Designing a nanobody against an ArsR family regulator

A glutamate near the N-terminus of the target, an ArsR family transcriptional regulator from Planctomycetota, sat cupped in the CDR2 loop of the starting nanobody. Beside it ran a largely nonpolar stretch, and further across the site lay an arginine and a histidine.

Target sequence: MSRLDALLVPELFRALSDETRLRLLACLAKCARSCSVSEIGECCDVDLSVVSRHLAILEAAGIVGLERQGRSRLYHVRFEHVSGALRGLADALDECASNGSGGCCAEGCCA

Starting nanobody: QVQLVESGGGLVQPGRSLRLSCAASGYTGIPLIMAWYRQAPGKQRELVASIASLGTTVYADSVKGRFTISRDNGKNTVYLQMNSLKPEDTAVYYCNVLHLDYWGQGTQVTVSS

This is the structural model for those sequences.
Amino acid sequence: MSRLDALLVPELFRALSDETRLRLLACLAKCARSCSVSEIGECCDVDLSVVSRHLAILEAAGIVGLERQGRSRLYHVRFEHVSGALRGLADALDECASNGSGGCCAEGCCA
Amino acid sequence: QVQLVESGGGLVQPGRSLRLSCAASGYTGIPLIMAWYRQAPGKQRELVASIASLGTTVYADSVKGRFTISRDNGKNTVYLQMNSLKPEDTAVYYCNVLHLDYWGQGTQVTVSS
Repeated sequence: MSRLDALLVPELFRALSDETRLRLLACLAKCARSCSVSEIGECCDVDLSVVSRHLAILEAAGIVGLERQGRSRLYHVRFEHVSGALRGLADALDECASNGSGGCCAEGCCA
Repeated sequence: QVQLVESGGGLVQPGRSLRLSCAASGYTGIPLIMAWYRQAPGKQRELVASIASLGTTVYADSVKGRFTISRDNGKNTVYLQMNSLKPEDTAVYYCNVLHLDYWGQGTQVTVSS
């Protein structure tokens, strides 16, 4: 099994394939701390029910984390998880390209 | 701060089954991808199976049809059901949140007559 196969999962790409979710993710990533739904909605000029729905999708996919602080729900980007997955994909693709046709089909899938 | 504790290993005869568990502590929420690796003596650690947050699984060809990875997001636990075990499956098994560099001590699986 190649690392490329393990990282090319639809959960990652579905989570990132929505314009509003990308805007919210960018806003949240720029927030240096965990932020509430209302703080994010204010930053992105997006209705709070929409913000809440999309953050729940990102959280279920593992892109953002949710923590409770008293009665507040605070979201943060799981930077290590997201950047690590994207970097791993780039590395796996580079390995295929560097090793020629044989490298990308180590288990014979391109025979 | 994240700790991964593998359990369920042992010495078994060929053809038998084992179920490995991995409990994550210091980690909250749903990891995007969790995985099992194994390392036999004198060999590099290899990826055995992975499971993504909504259930997409990938298996190494050598274990396909025999091993099943599963996860319980409510308990931050990942499992590896290993059926029809062979001597070639002998290794230390590690769980991991894929692409993060956190490793526990692993759990030894030995398949021998």

All structures and outcomes here were computed rather than measured, with each mutation's effect inferred from the predicted interface. Numbering runs sequentially along each chain, without an antibody scheme, and residues belong to the nanobody unless marked as the target's. Each mutant was built on the running best, initially the starting design, and only improvements were carried forward.

The first mutant combined Y to T at position 27 with L to R at position 54. In CDR1, Y27 had hydrogen bonded to target R78 and H81, while in CDR2, L54 had rested against target E11 and bonded to it through the backbone. Predicted binding showed a large loss relative to the running best. The nanobody could no longer be placed reliably, and the damage could not be assigned to either mutation.

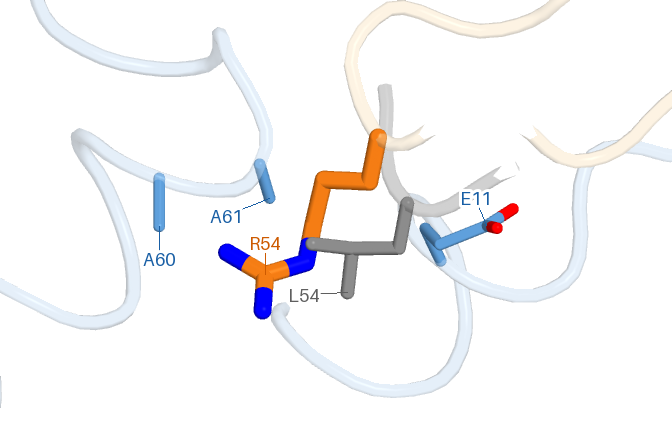
L to R at position 54 is shown near target E11, A60 and A61, with the old side chain gray, the new one orange and target residues blue. In every panel, a dashed line is a polar contact in that particular model; a bond that most other predictions lack is treated as absent in the text.

Next came I to V at position 33 and L to N at position 100. I33 in CDR1 had touched target L7 and V9, and L100 in CDR3 had lain against target E80 and H81. With both in place, modelled binding was far weaker, and the binding mode was uncertain. Each mutation removed nonpolar surface, so either may have loosened the packing.

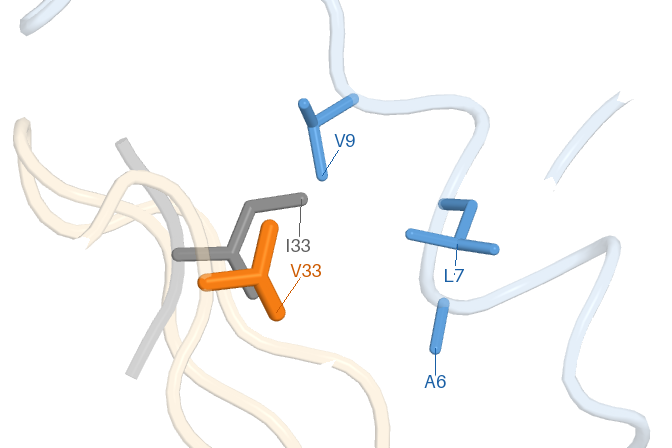
I to V at position 33 is shown with target A6, L7 and V9.

S to W at position 53 changed a CDR2 serine that had nestled against target A61 and hydrogen bonded to its backbone. This mutant was expected to bind far less strongly. No dependable complex emerged, but tryptophan was probably too bulky for a spot so near the target's main chain, and the serine hydroxyl was gone too.

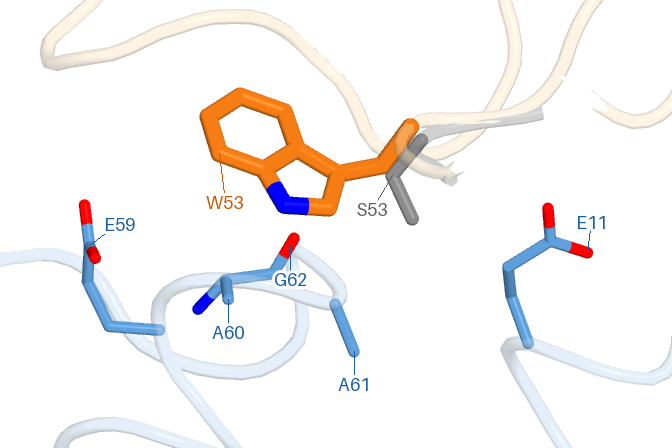
S to W at position 53 is overlaid on the earlier pose, near target E11, A60, A61 and G62.

L to I at position 54 moved just a methyl group in the residue lying against target E11. The predicted change in binding was a large decrease, with no settled placement on the target. Since size and hydrophobicity were preserved, shape was the likely cause: branching next to the main chain may have disturbed the turn that presented the loop's backbone to the glutamate.

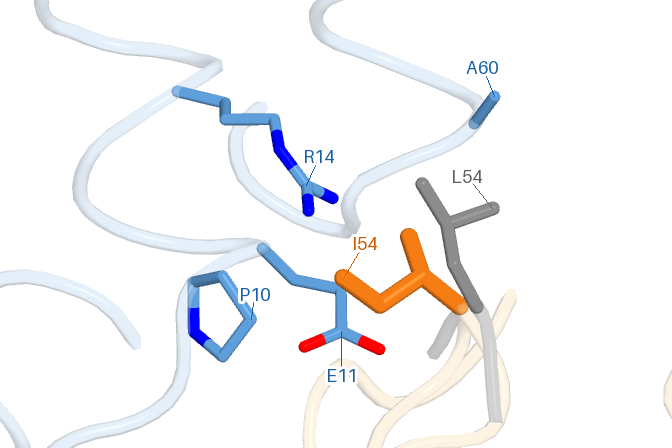
L to I at position 54 is overlaid on the earlier pose, near target P10, E11, R14 and A60.

H to M at position 99 replaced a CDR3 histidine that had bonded to the backbone of target H81 and packed against target H81, G84 and A85. Against the running best, the prediction was a tie, and histidine stayed. Methionine only grazed target G84 and A85, which suggested that the histidine's particular contacts were dispensable.

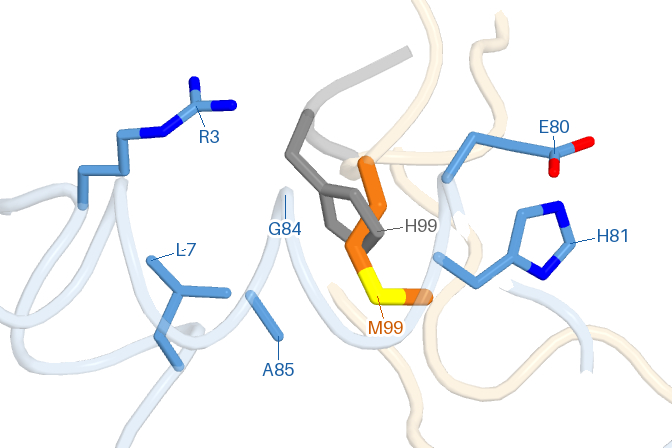
H to M at position 99 is shown with target H81, G84 and A85.

T to R at position 56 altered a CDR2 residue that had touched target P10 and held target E11 through both backbone and side chain. The result for computed binding was a large loss, and the complex became ill defined. Arginine offered a complementary charge, but its long, flexible side chain probably could not substitute for a hydroxyl held close to the glutamate.

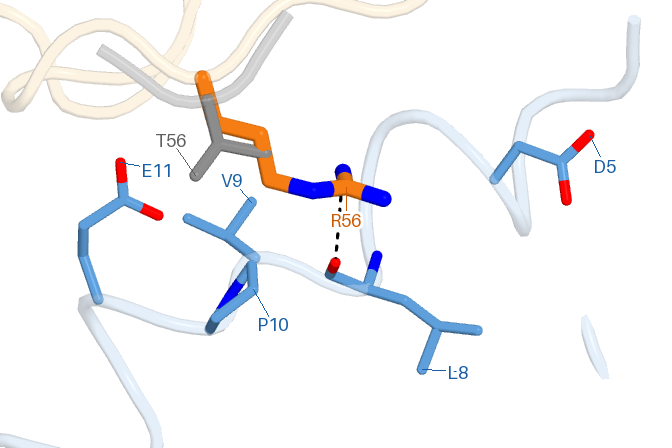
T to R at position 56 is shown with target D5, P10 and E11.

L to A at position 54 was paired with G to S at position 55. Both original residues had directed backbone hydrogen bonds at target E11. With this pair, predicted binding was much weaker than for the running best, and no trustworthy contacts could be read. Alanine may have given up the leucine's packing, or serine may have strained a turn suited to glycine.

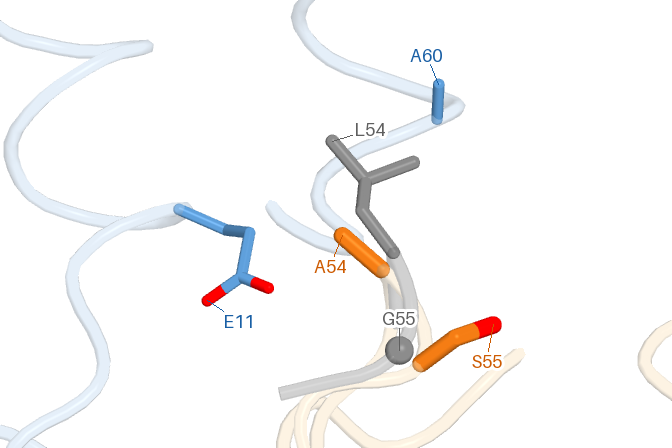
L to A at position 54 and G to S at position 55 are shown with target E11 and A60.

Another mutant carried I to V at position 30 and L to E at position 54. I30 in CDR1 had only brushed target E59, A60, G62 and R78, whereas L54 had sat directly on target E11. The mutant was predicted to bind much less strongly and found no clear orientation. Placing one carboxylate beside another was a plausible cause, although the valine was never tested separately.

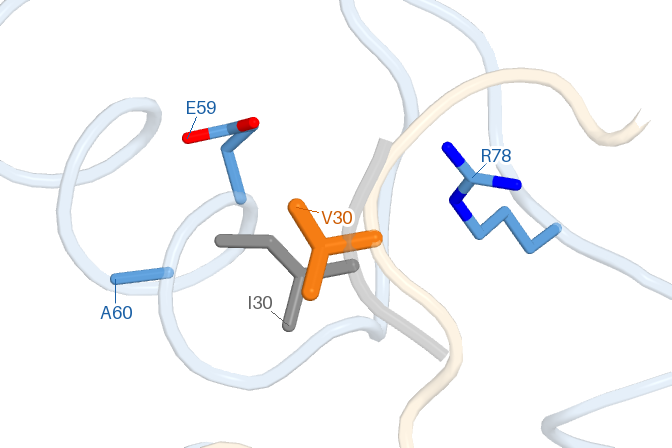
I to V at position 30 is overlaid on the earlier pose, near target E59, A60 and R78.

L to F at position 32 came with S to D at position 50. L32 in CDR1 had packed against target L12, and S50 in CDR2 had skimmed target M1 and A6. Modelled binding decreased sharply, leaving no reliable structure of the pair. The ring may have crowded a leucine-sized space, or the aspartate may have brought an unpartnered charge into the interface.

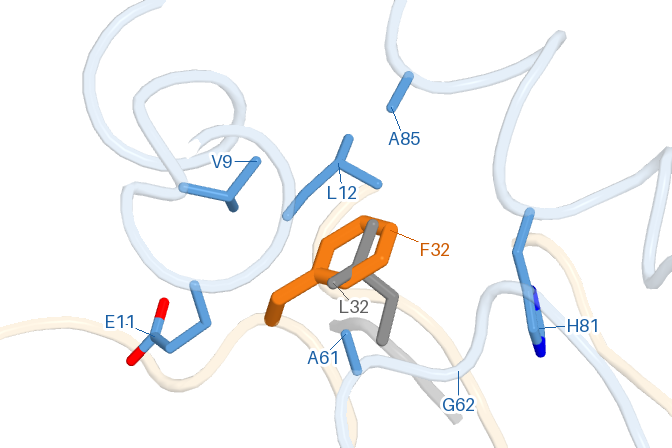
L to F at position 32 is shown with target V9, L12, A61 and A85.

L to P at position 32 changed that same neighbor of target L12 on its own. The predicted advantage went to the running best by a wide margin. The mutant's placement was uncertain, but proline has a shorter reach and restricts the backbone, so it probably spoiled the fit of CDR1.

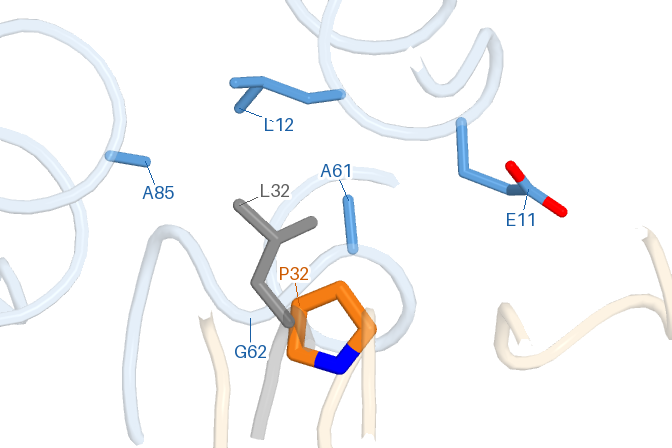
L to P at position 32 is shown with target E11, L12 and A61.

V to K at position 58 replaced a CDR2 valine that had leaned on target M1 and D5. Predicted binding showed a gain, and this mutant became the running best. The lysine still touched target M1 and now hydrogen bonded to the backbone of target D5 and L8. Its length and amino group probably let it satisfy carbonyls that valine could not. Elsewhere, T28 gained a bond to the backbone of target L66, L32 met target E11 and L54 met target A60, while Y27 lost its bond to target H81.

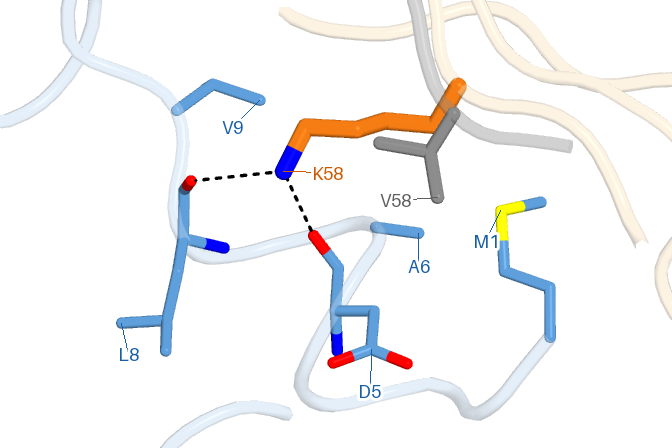
V to K at position 58 is shown with target M1, D5 and L8.

On that background, T to I at position 56 changed the threonine that lay against target V9 and P10 and bonded to target E11. With isoleucine there, computed binding was far weaker, and no convincing complex formed. Isoleucine kept threonine's branching but lacked its hydroxyl, pointing to the side-chain hydrogen bond as the likely requirement.

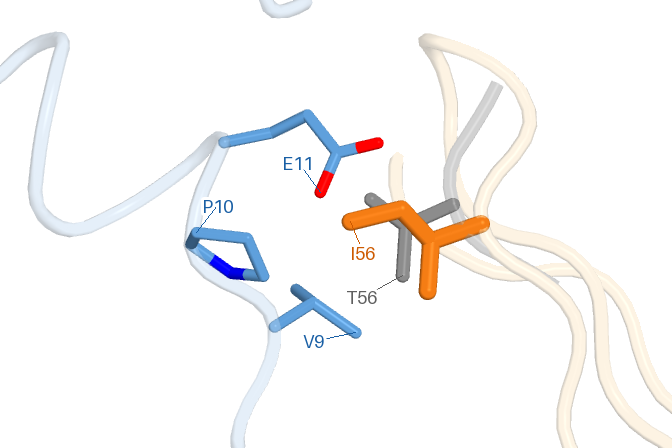
T to I at position 56 is shown with target V9, P10 and E11.

S to N at position 50 was combined with L to F at position 100. The serine had made glancing contact with target M1 and A6, and the leucine had packed against target E80 and H81. This mutant was expected to bind less strongly. N50 touched target A6 and bonded to its backbone, but F100 found no steady partner, and the bond from T28 to target L66 disappeared along with some packing by L32 and T56. Those losses apparently outweighed the new contacts.

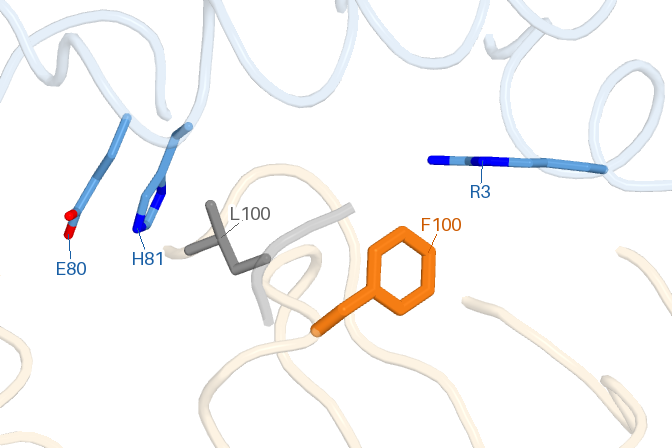
L to F at position 100 is shown with target R3, E80 and H81.

T to L at position 56 came together with L to S at position 98. T56 had bonded to target E11, and L98 in CDR3 had covered target A6 and L7. The predicted change was a steep decrease in binding, without an interpretable interface. Losing the threonine hydroxyl may have been enough, though serine also withdrew a hydrophobic partner from the target's N-terminal helix.

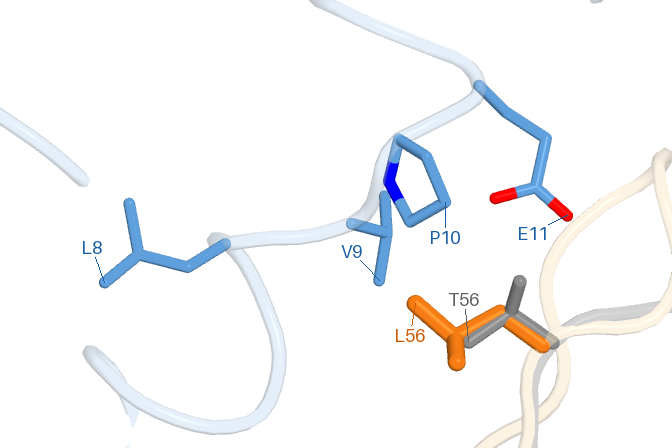
T to L at position 56 is overlaid on the earlier pose, near target L8, V9, P10 and E11.

S to R at position 50 and L to Y at position 100 revisited the serine near target M1 and A6 and the leucine on target E80 and H81. The computed comparison heavily favored the running best, and the mutant had no well-defined position on the target. Both replacements were larger, so crowding at either site was possible.

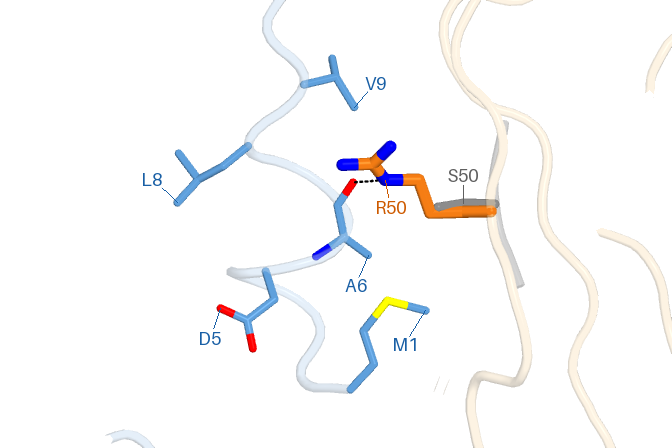
S to R at position 50 is shown with target M1, D5 and A6.

Y to H at position 59 altered a CDR2 residue that had scarcely reached target M1. Predicted binding came out level with the running best, so tyrosine was retained. Histidine made the same faint contact, and H99 slipped off target G84. Position 59 seemed too peripheral for this exchange to matter.

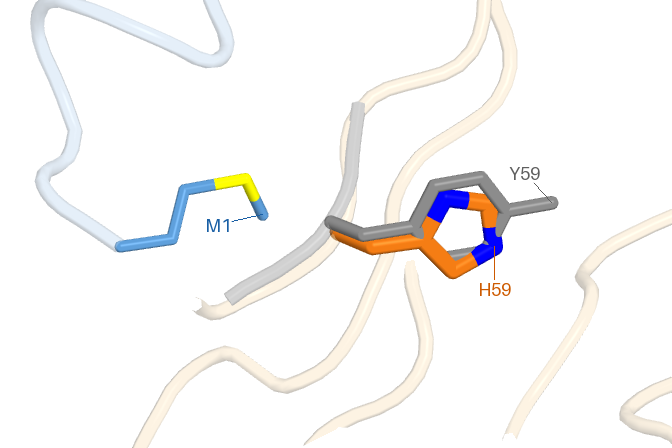
Y to H at position 59 is shown with target M1.

Y to D at position 27 and T to D at position 28 changed adjacent CDR1 residues. Y27 by now only grazed target R78, while T28 bonded to the backbone of target L66 and, through its own backbone, to target R78. With both aspartates in place, modelled binding was stronger, and they joined K58 in the running best. Each formed a salt bridge with target R78, and D28 also hydrogen bonded to target H76. Further off, L98 engaged target R3 and H99 gained a bond to target H81, although some packing was lost elsewhere. Charge complementarity was the likely benefit, but neither aspartate could be credited alone.

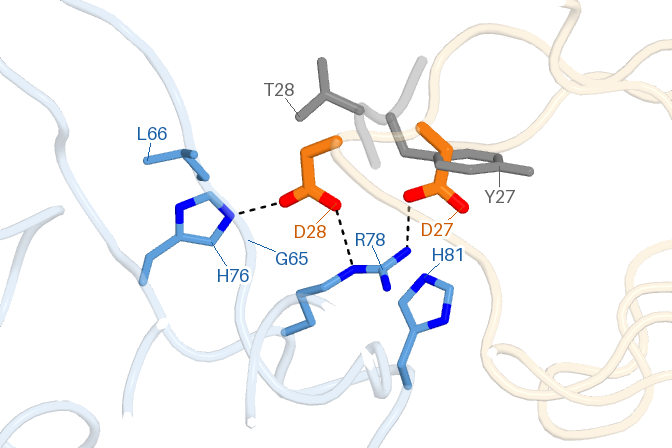
Y to D at position 27 and T to D at position 28 are shown with target L66, H76, R78 and H81.

P to I at position 31 was paired with T to A at position 57. The CDR1 proline had lightly touched target R78 and H81, and the CDR2 threonine had made no lasting contact. This mutant was predicted to bind more strongly, and both mutations were kept. The new residues engaged the target no more than the old ones, though I30 now packed against target A60. The contacts did not clearly explain the gain.

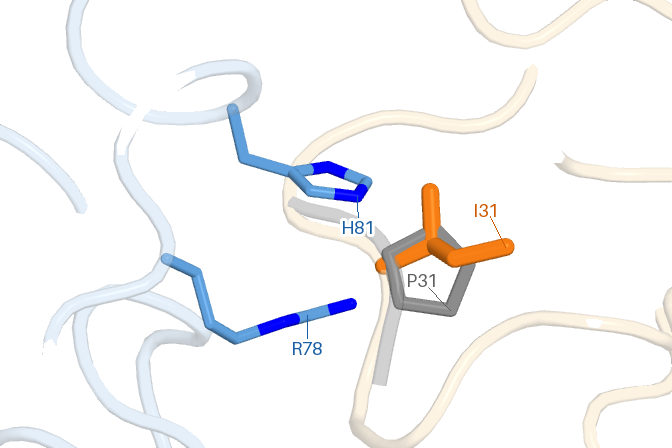
P to I at position 31 is shown with target R78 and H81.

D to N at position 101 removed the charge from a CDR3 residue with no consistent target contact. Predicted binding was essentially unchanged, and aspartate stayed. The asparagine also found no partner, so this charge probably mattered little to the interface.

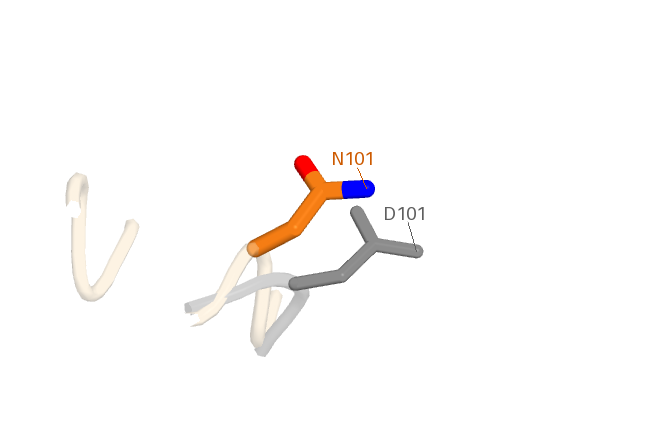
D to N at position 101 is shown, with no target residue near enough to draw.

The best design overall therefore carried D27, D28, I31, A57 and K58, and its predicted binding was far better than that of the start, with a confidently modelled interface.

Final nanobody: QVQLVESGGGLVQPGRSLRLSCAASGDDGIILIMAWYRQAPGKQRELVASIASLGTAKYADSVKGRFTISRDNGKNTVYLQMNSLKPEDTAVYYCNVLHLDYWGQGTQVTVSS

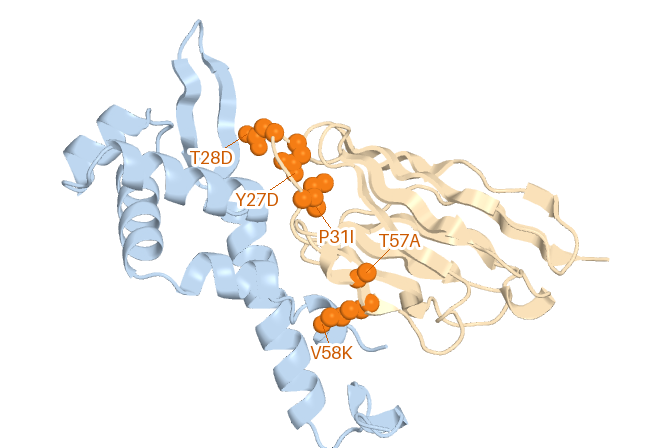
The whole final complex is shown with the target pale blue, the nanobody pale orange and the side chains that differ from the start as orange spheres.

Taken together, the predictions favored a binder that cradled target E11 with the backbone of positions 54 to 56 and the hydroxyl of T56. That meant keeping leucine at 54, threonine at 56 and probably glycine at 55, with a small serine at 53 against target A61. Around this loop they favored acidic residues at 27 and 28 facing target R78, and a lysine at 58 long enough to reach the backbone of target D5 and L8. I31 and A57 helped as a pair, for unclear reasons.

Aliphatic side chains supplied much of the packing: L32 on target L12, I33 on target L7 and V9, L98 on target A6 and L7, and L100 on target E80 and H81, although only position 32 among these was tested alone. Positions 59, 99 and 101 each tolerated the one substitution tried. The predictions argued against bulk at 53, proline at 32, even a conservative swap at 54, and trading the hydroxyl at 56 for either a hydrophobic group or a positive charge.